Shaping a nanobody against chorismate mutase

The target was chorismate mutase from an Alphaproteobacteria bacterium: MKILAPYRKRIDTLDREIIDLLRKRYDIIDEVSAIKEKENIAPVLQDRVDEVRENAANYAHDLGLDSDFIRSLWAQIIAHSCETEENFIQKARK

The starting nanobody, numbered sequentially along its chain, was: QVQLQESGGGLVQAGGSLRLSCAASGRTSSIKYMGWFRQAPGKEREFVAAINWKDGSTKYVDSVKGRFTISRDNSKNTVYLEMNSLKPEDTAVYYCGAITFDIKDVSKLYLYVYWGQGTQVTVSS

In silico complex, binder last:
């Protein structure tokens, strides 16, 4: 549909930027995994997991976004991060 | 947001039974899975059982298989944990939690984003 084409292009640009930021976030998780392994720190720190998730939901609220939607989205991002750290550290300690 | 409220805890003798309930309210359409965890004094919260909200499939920790049953009443937005053949080792605070996204392994604590306040289960010998 021609009338929507410029809006679809703008969304496509933003989606790429969001994915680029996710890449950067997971690069930090990779670095943190190595530090946790070296320093004998647990791969998942539940207090920090809860803090990050709720901070994202609260910030979403401040921006007028659906905070429950963002809470769920961030829970998925964090779950992937936690799985990555667990796999890295468990394999390194075997 | 989703609110969860547990009930049904109490004191019971070894070999006895209890049925825990967890009532969900609020934006319950976002729920994909419900689960039970438990926490004994001085220990971390550990997975007990979970149920897929849509298809009713279940997962249990090995130590409760054959003794505990998780179930769901769709009309009441409630999950149950039927606990039979209780042992002193089952003594803990039992927490109900919810996952709001699709995932294959539902046993990890960090997946659950809404929690109830917990209900105490004490099994005396």
């Amino acid at each position: 549909m021609k009338i929507l084409a410029p809006y679809r292009k703008r969304i496509d640009t933003l989606d790429r930027e969001i994915i680029d930021l996710l890449r950067k976030r997971y690069d930090i998780i990779d670095e943190v995994s190595a530090i946790k392994e070296k320093e004998n720190i647990a791969p998942v720190l539940q207090d920090r997991v809860d803090e990050v998730r709720e901070n994202a939901a609260n910030y979403a609220h401040d921006l007028g976004l659906d905070s429950d939607f963002i809470r769920s989205l961030w829970a998925q991002i964090i779950a992937h991060s936690c799985e990555t750290e667990e796999n890295f550290i468990q394999k390194a300690r075997k | 947001q989703v609110q969860l409220q547990e009930s049904g805890g109490g004191l019971v003798q070894a070999g006895g039974s209890l049925r825990l309930s967890c009532a969900a309210s609020g934006r319950t359409s976002s729920i994909k899975y419900m689960g039970w965890f438990r926490q004994a004094p001085g220990k971390e919260r550990e997975f007990v059982a979970a149920i897929n909200w849509k298809d009713g499939s279940t997962k249990y920790v090995d130590s409760v298989k054959g003794r505990f049953t998780i179930s769901r009443d769709n009309s009441k937005n409630t999950v149950y944990l039927e606990m039979n053949s209780l042992k002193p080792e089952d003594t803990a605070v039992y927490y109900c939690g919810a996952i709001t996204f699709d995932i294959k392994d539902v046993s990890k604590l960090y997946l659950y984003v809404y929690w109830g306040q917990g209900t105490q289960v004490t099994v005396s010998s």

Nothing was measured in a laboratory, and every structure and outcome below is a computed prediction.

Round 1 changed the binder with K32E in CDR1 and T100V, L109P and V113H in CDR3. The variant was predicted to bind far more weakly than the start, and it could not be placed reliably on the target. Lys32 had made no lasting contact, but Thr100 had hydrogen-bonded to the target's Ser72, Leu109 had rested on its Gln46, and Val113 on its Arg53. Valine lacks threonine's hydroxyl and proline restricts a loop's backbone, so either might have hurt. The starting design was kept.

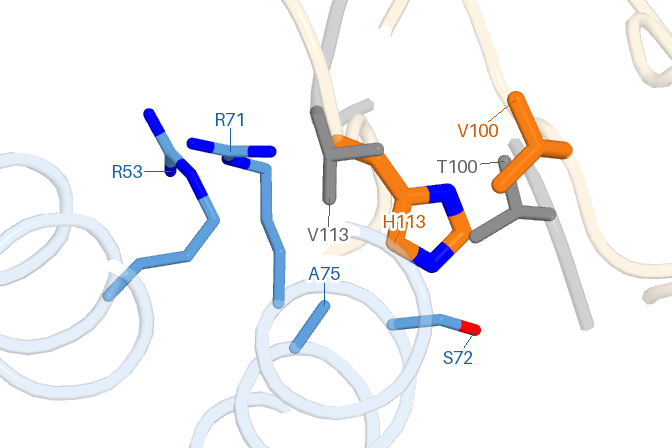
V113H and T100V near the target's Arg53, Arg71, Ser72 and Ala75, with old side chains in gray, new ones in orange and target residues in blue. Dashes in these pictures mark polar contacts in a single prediction; the description keeps to bonds found in a majority of the models.

Round 2 made I103T, L109Y, V113A and Y114F, all in CDR3. Together they were predicted to boost binding greatly. Where Leu109 had reached only the target's Gln46, Tyr109 lay against Gln46, Val49 and Asp50 and hydrogen-bonded to Asp50. Ala113 traded valine's packing on Arg53 for a backbone hydrogen bond to it and a contact with Arg71. Phe114 stayed on Arg71 and packed against Asp68 instead of hydrogen-bonding to it. Position 103 had no stable contact before or after.

The binder's framework also engaged. Val2 and Arg45 formed backbone hydrogen bonds to the target's Asp68 and Gln46, respectively, and Glu44 settled against Gln46, while Arg27 in CDR1 let go of Asp68. This round alone could not divide the credit, and all four changes were carried forward in the best design so far.

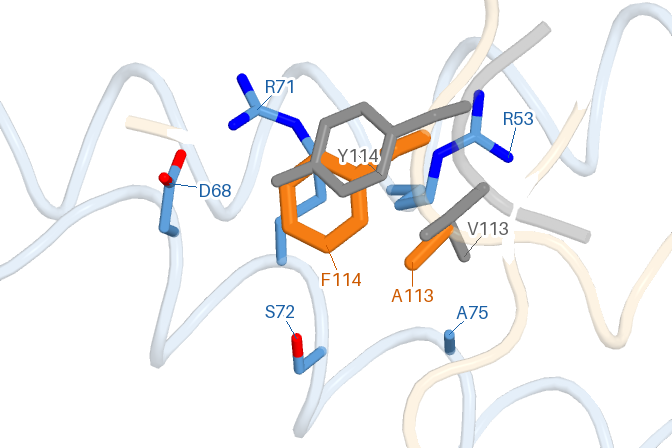
V113A and Y114F with the target's Arg53, Asp68, Arg71, Ser72 and Ala75.

Round 3 tried K108G, Y109R, L111M and F114H in CDR3. Predicted binding was greatly diminished, with no dependable model of the complex. Glycine could not reproduce the salt bridge from the binder's Lys108 to the target's Glu86, and the rings at 109 and 114 gave way to more polar side chains. Leu111 had only grazed the target's Ala75 and Ala79. The changes were dropped.

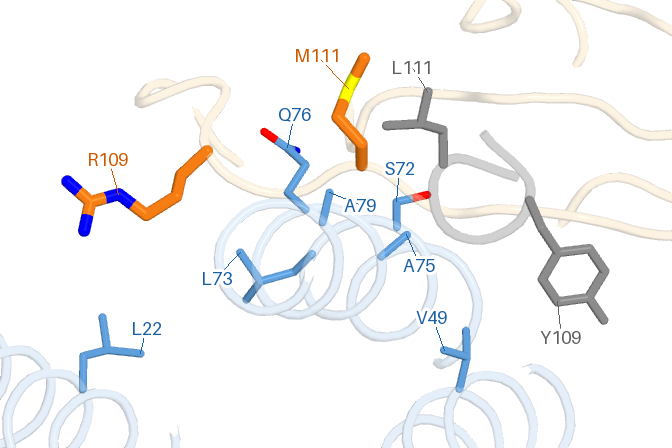
Y109R and L111M, laid onto the earlier design's pose, near target residues including Val49, Ala75, Gln76 and Ala79.

Round 4 combined S29D in CDR1 and K54S in CDR2 with Y109Q and F114Y. This design was predicted to bind much more weakly and was set aside. Binder positions 29 and 54 had no lasting contact in either form. Gln109 kept the target's Gln46 but lost Val49 and Asp50, and Tyr114 returned to hydrogen-bonding with Asp68. The framework contacts gained in round 2 vanished, suggesting that they depended on how CDR3 was seated.

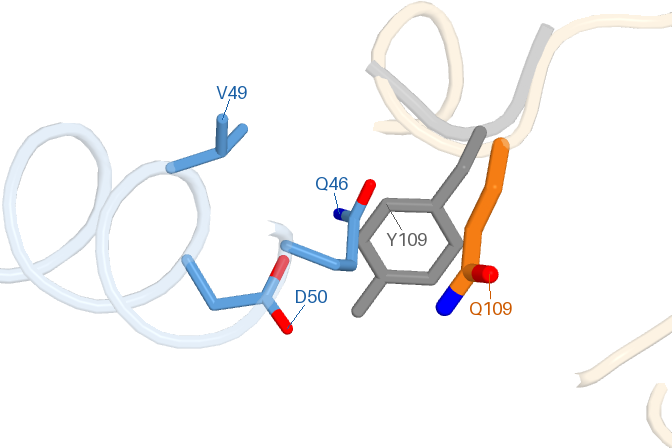
Y109Q beside the target's Gln46, Val49 and Asp50.

In round 5 the changes were R27K, Y109L, Y110S and Y112F. They were predicted to diminish binding sharply, leaving no trustworthy pose, and none was kept. The binder's Tyr110 had spread across the target's Val44, Val49, Ala79, Cys82, Glu83 and Glu86, with a hydrogen bond to Glu86. Serine is too small to cover that surface, and leucine at 109 has no hydroxyl for Asp50. Those losses seemed likelier causes than the milder swaps at Arg27, paired with the target's Asp66, and Tyr112, which only brushed Arg53.

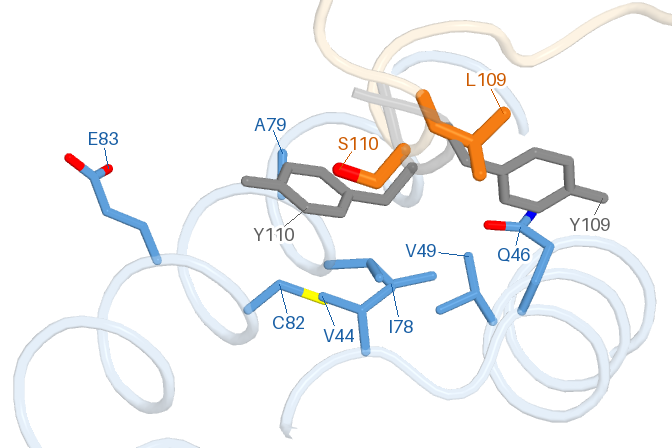
Y110S and Y109L with target residues including Val44, Gln46, Val49, Ala79 and Cys82.

Round 6 introduced D105N, Y109P, A113Q and F114Y. The result was predicted to bind far more weakly, and its position on the target was uncertain. The binder's Asp105 had held no stable contact. Proline removed the ring and hydroxyl at 109, and glutamine may have crowded the spot where Ala113 approached the target's Arg53 and Arg71. The round 2 design remained in place.

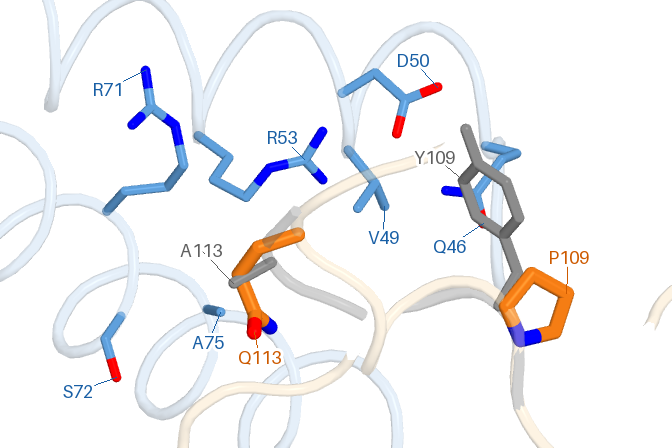
A113Q and Y109P near target residues including Gln46, Asp50, Arg53 and Arg71.

Round 7 brought together K108R, Y109G, L111V and F114Y. The set was predicted to diminish binding greatly and was discarded. Arg108 preserved the salt bridge to the target's Glu86, Val111 grazed Ala75 and Ala79 as leucine had, and the binder's Tyr112 gained a backbone hydrogen bond to Arg53. However, Gly109 hardly reached Gln46, Tyr114 exchanged packing on Asp68 for a hydrogen bond, and the framework contacts from round 2 disappeared. The damage most plausibly came from 109 and 114.

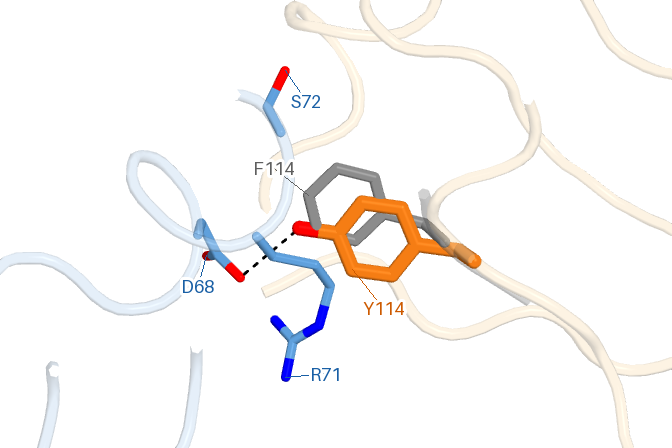
F114Y with the target's Asp68, Arg71 and Ser72.

Round 8 made F114Y alone. It was predicted to diminish binding, though less severely than the combinations containing it. The added hydroxyl hydrogen-bonded to the target's Asp68, and the binder's Arg27 recovered its salt bridge there, but the ring no longer packed on Asp68 and the binder's Val2 lost its backbone bond to that residue. Extra polar contacts need not be a net gain, since polar groups must give up water to make them. Here the snug fit of phenylalanine apparently counted for more, and Phe114 stayed.

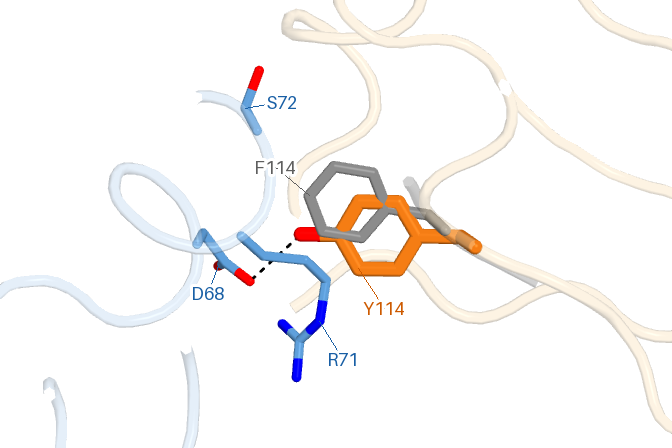
F114Y beside the target's Asp68, Arg71 and Ser72.

Round 9 tested D105R, K108R, Y109Q and F114Y. Much weaker binding was predicted. Arg105 reached the target where aspartate had not, lying against Glu83 and forming salt bridges with Glu83 and Glu86, and Arg108 still paired with Glu86. Yet Gln109 and Tyr114 repeated the losses of round 4, framework contacts included. Matching the charge of this acidic patch evidently did not make up for them, and the variant was not kept.

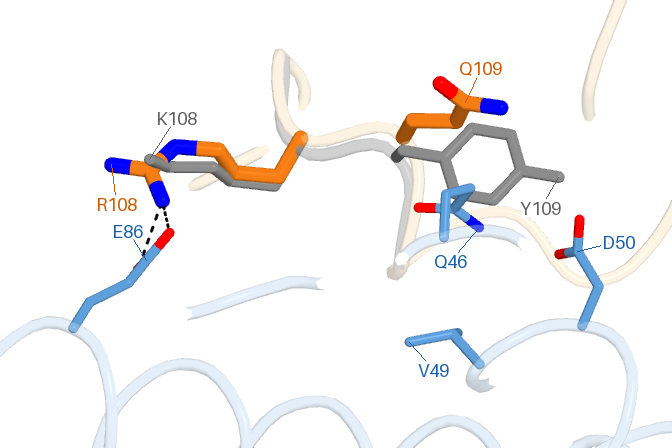
Y109Q and K108R with the target's Gln46, Val49, Asp50 and Glu86.

Round 10 made R27K, F101I, A113L and F114V. The variant was predicted to bind far more weakly, with no reliable placement, and was dropped. The binder's Phe101 had lain on the target's Ala75 and Gln76, and Phe114 on Asp68 and Arg71. Branched aliphatic side chains may have been poor substitutes for these flat rings, and leucine added bulk at 113, but the effects could not be separated.

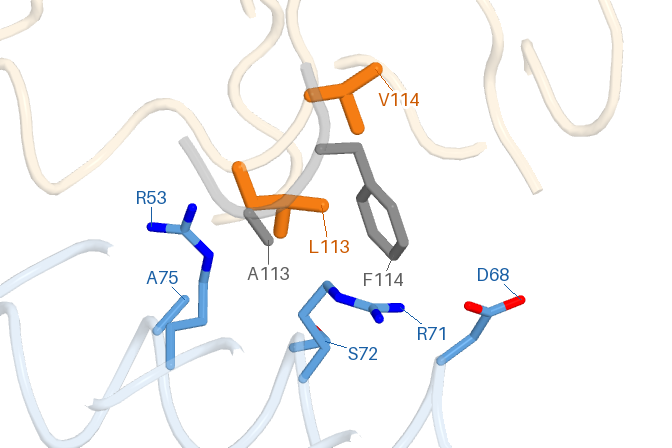
A113L and F114V near the target's Arg53, Asp68, Arg71, Ser72 and Ala75.

Round 11 used D105R, K108R, Y109N and F114Y. These changes were predicted to diminish binding greatly and were also dropped. The design differed from that of round 9 only in having asparagine rather than glutamine at 109, yet it gave no dependable pose. The shorter side chain may have held the target's Gln46 less well.

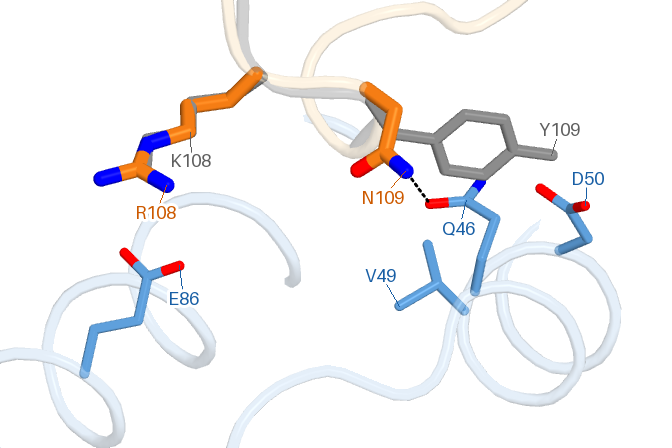
Y109N and K108R with the target's Gln46, Val49, Asp50 and Glu86.

Round 12 made the single CDR3 change L111V. The new design was predicted to bind more tightly. Leucine had brushed the target's Ala75 and Ala79, whereas valine brushed only Ala79. The binder's Phe101 now extended its packing to Ala79, while Ala113 lost its contact with Arg71. The benefit was probably indirect, with the smaller side chain letting Phe101 settle against the target helix. L111V was carried forward into the best design so far.

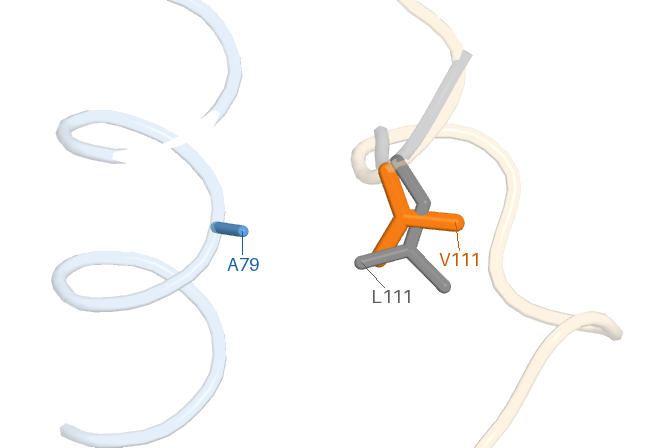
L111V beside the target's Ala79.

Round 13 tried Y110R. It was predicted to diminish binding greatly. Arginine formed a salt bridge with the target's Glu86 and still touched Val49, Ala79 and Cys82, but it lost tyrosine's packing on Val44, Glu83 and Glu86. The binder's Lys108 lost its own bridge to Glu86 and Phe101 left Ala79, although Ala113 regained Arg71. Arginine seemed merely to displace an existing charge pair while covering less of a partly nonpolar surface. Tyr110 was retained.

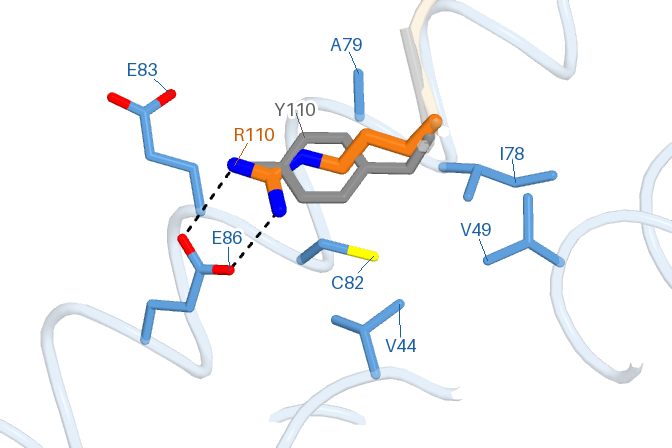
Y110R among the target's Val44, Val49, Ile78, Ala79, Cys82, Glu83 and Glu86.

Round 14 made R27K in CDR1. Predicted binding was essentially unchanged. Lysine formed the same salt bridge with the target's Asp66 as arginine had, so either positive side chain appeared to serve. This also made R27K an unlikely cause of the losses in rounds 5 and 10. Arg27 stayed.

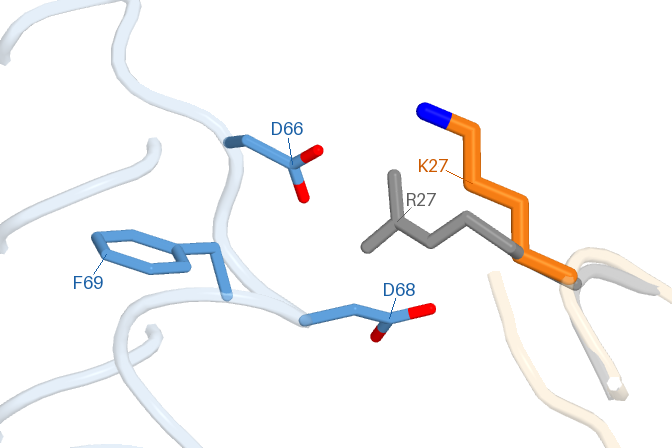
R27K with the target's Asp66, Asp68 and Phe69.

Round 15 tested Y109S. The variant was predicted to bind far more weakly. Serine hydrogen-bonded to the target's Gln46, but tyrosine's packing on Gln46, Val49 and Asp50 was gone, as was its bond to Asp50. The binder's Glu44 and Arg45 also lost Gln46. A hydroxyl alone was evidently not enough, and the ring seemed to support the framework contacts too, consistent with rounds 4, 7 and 9. Tyr109 was kept.

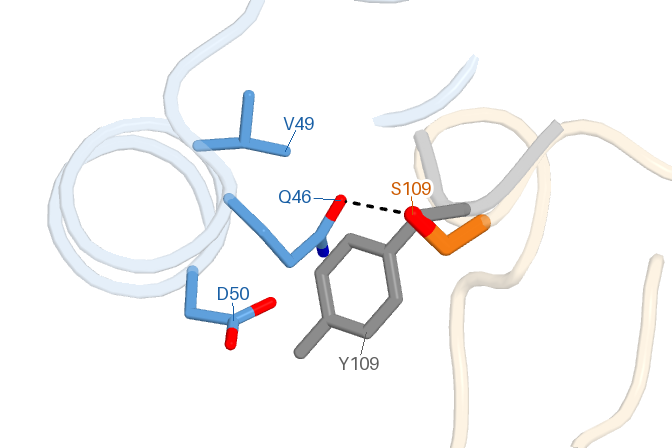
Y109S beside the target's Gln46, Val49 and Asp50.

Round 16 introduced Y112E in CDR3. Predicted binding was greatly diminished, and no reliable pose emerged. The binder's Tyr112 had only skimmed the target's Arg53, so its contacts did not explain the result. The ring may have supported the loop's shape, or a charge may have been poorly tolerated there. The change was discarded.

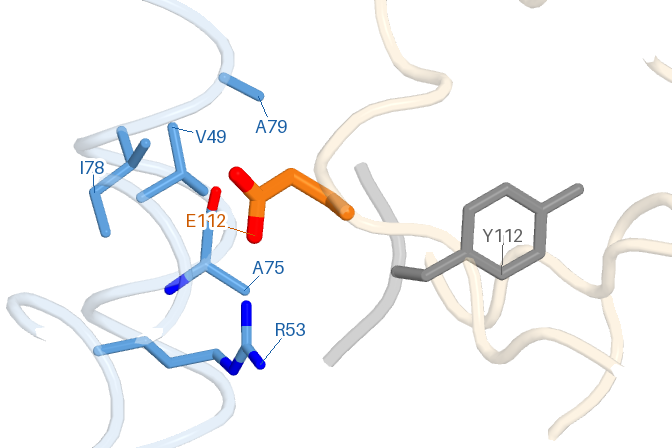
Y112E near the target's Val49, Arg53, Ala75, Ile78 and Ala79.

Round 17 made F101H in CDR3. This design was predicted to bind more weakly. Histidine still lay on the target's Ala75 and Gln76 but lost Ala79, the contact gained in round 12. A smaller, more polar ring probably suited these alanine methyl groups less well, and Phe101 remained.

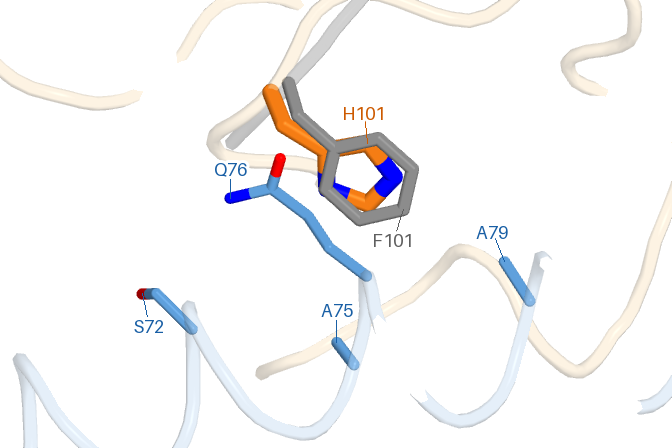
F101H with the target's Ser72, Ala75, Gln76 and Ala79.

Round 18 combined T100V, Y109P, A113Q and F114Y. The variant was predicted to bind much more weakly and could not be positioned with confidence. It removed the binder's hydroxyl at 100, beside the target's Ser72, and repeated three changes from round 6, so the cost of T100V itself remained unknown. Nothing was carried forward.

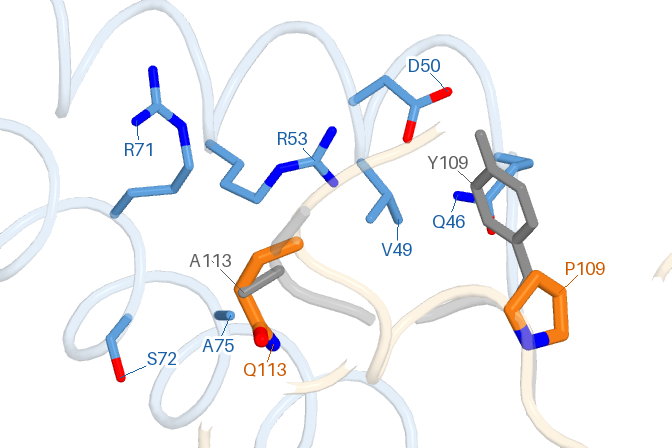
A113Q and Y109P with target residues including Gln46, Val49, Asp50, Arg53 and Arg71.

The best design overall came from round 12. It carried I103T, L109Y, L111V, V113A and Y114F, had a confidently modelled interface, and was predicted to bind far more tightly than the start.

Its sequence was: QVQLQESGGGLVQAGGSLRLSCAASGRTSSIKYMGWFRQAPGKEREFVAAINWKDGSTKYVDSVKGRFTISRDNSKNTVYLEMNSLKPEDTAVYYCGAITFDTKDVSKYYVYAFWGQGTQVTVSS

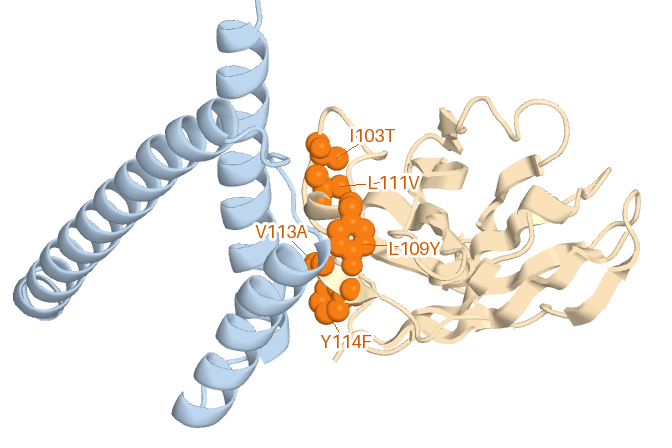
The whole final complex, with the target in pale blue, the binder in pale orange and the side chains that differ from the start as orange spheres.

For this target, the predictions favored aromatic CDR3 side chains lying against its helices. Binder positions 109 and 110 did best with tyrosine, the first covering the target's Gln46, Val49 and Asp50, and the second spanning Val44 to Glu86, each adding a hydrogen bond to an acid. Positions 101 and 114 favored phenylalanine, on the Ala75 to Ala79 patch and on Asp68 and Arg71, respectively. Valine suited 111 better than leucine, and arginine or lysine at 27 could pair with Asp66. The best design also kept Thr100 at Ser72, Lys108 at Glu86 and a small Ala113 at Arg53, though these were never changed alone.

The predictions argued against shrinking Tyr109, putting arginine at 110 or glutamate at 112, and making the rings at 101 or 114 more polar. New salt bridges and hydrogen bonds were poor trades when they came at the expense of aromatic packing or of the framework's contacts with the target's Gln46 and Asp68.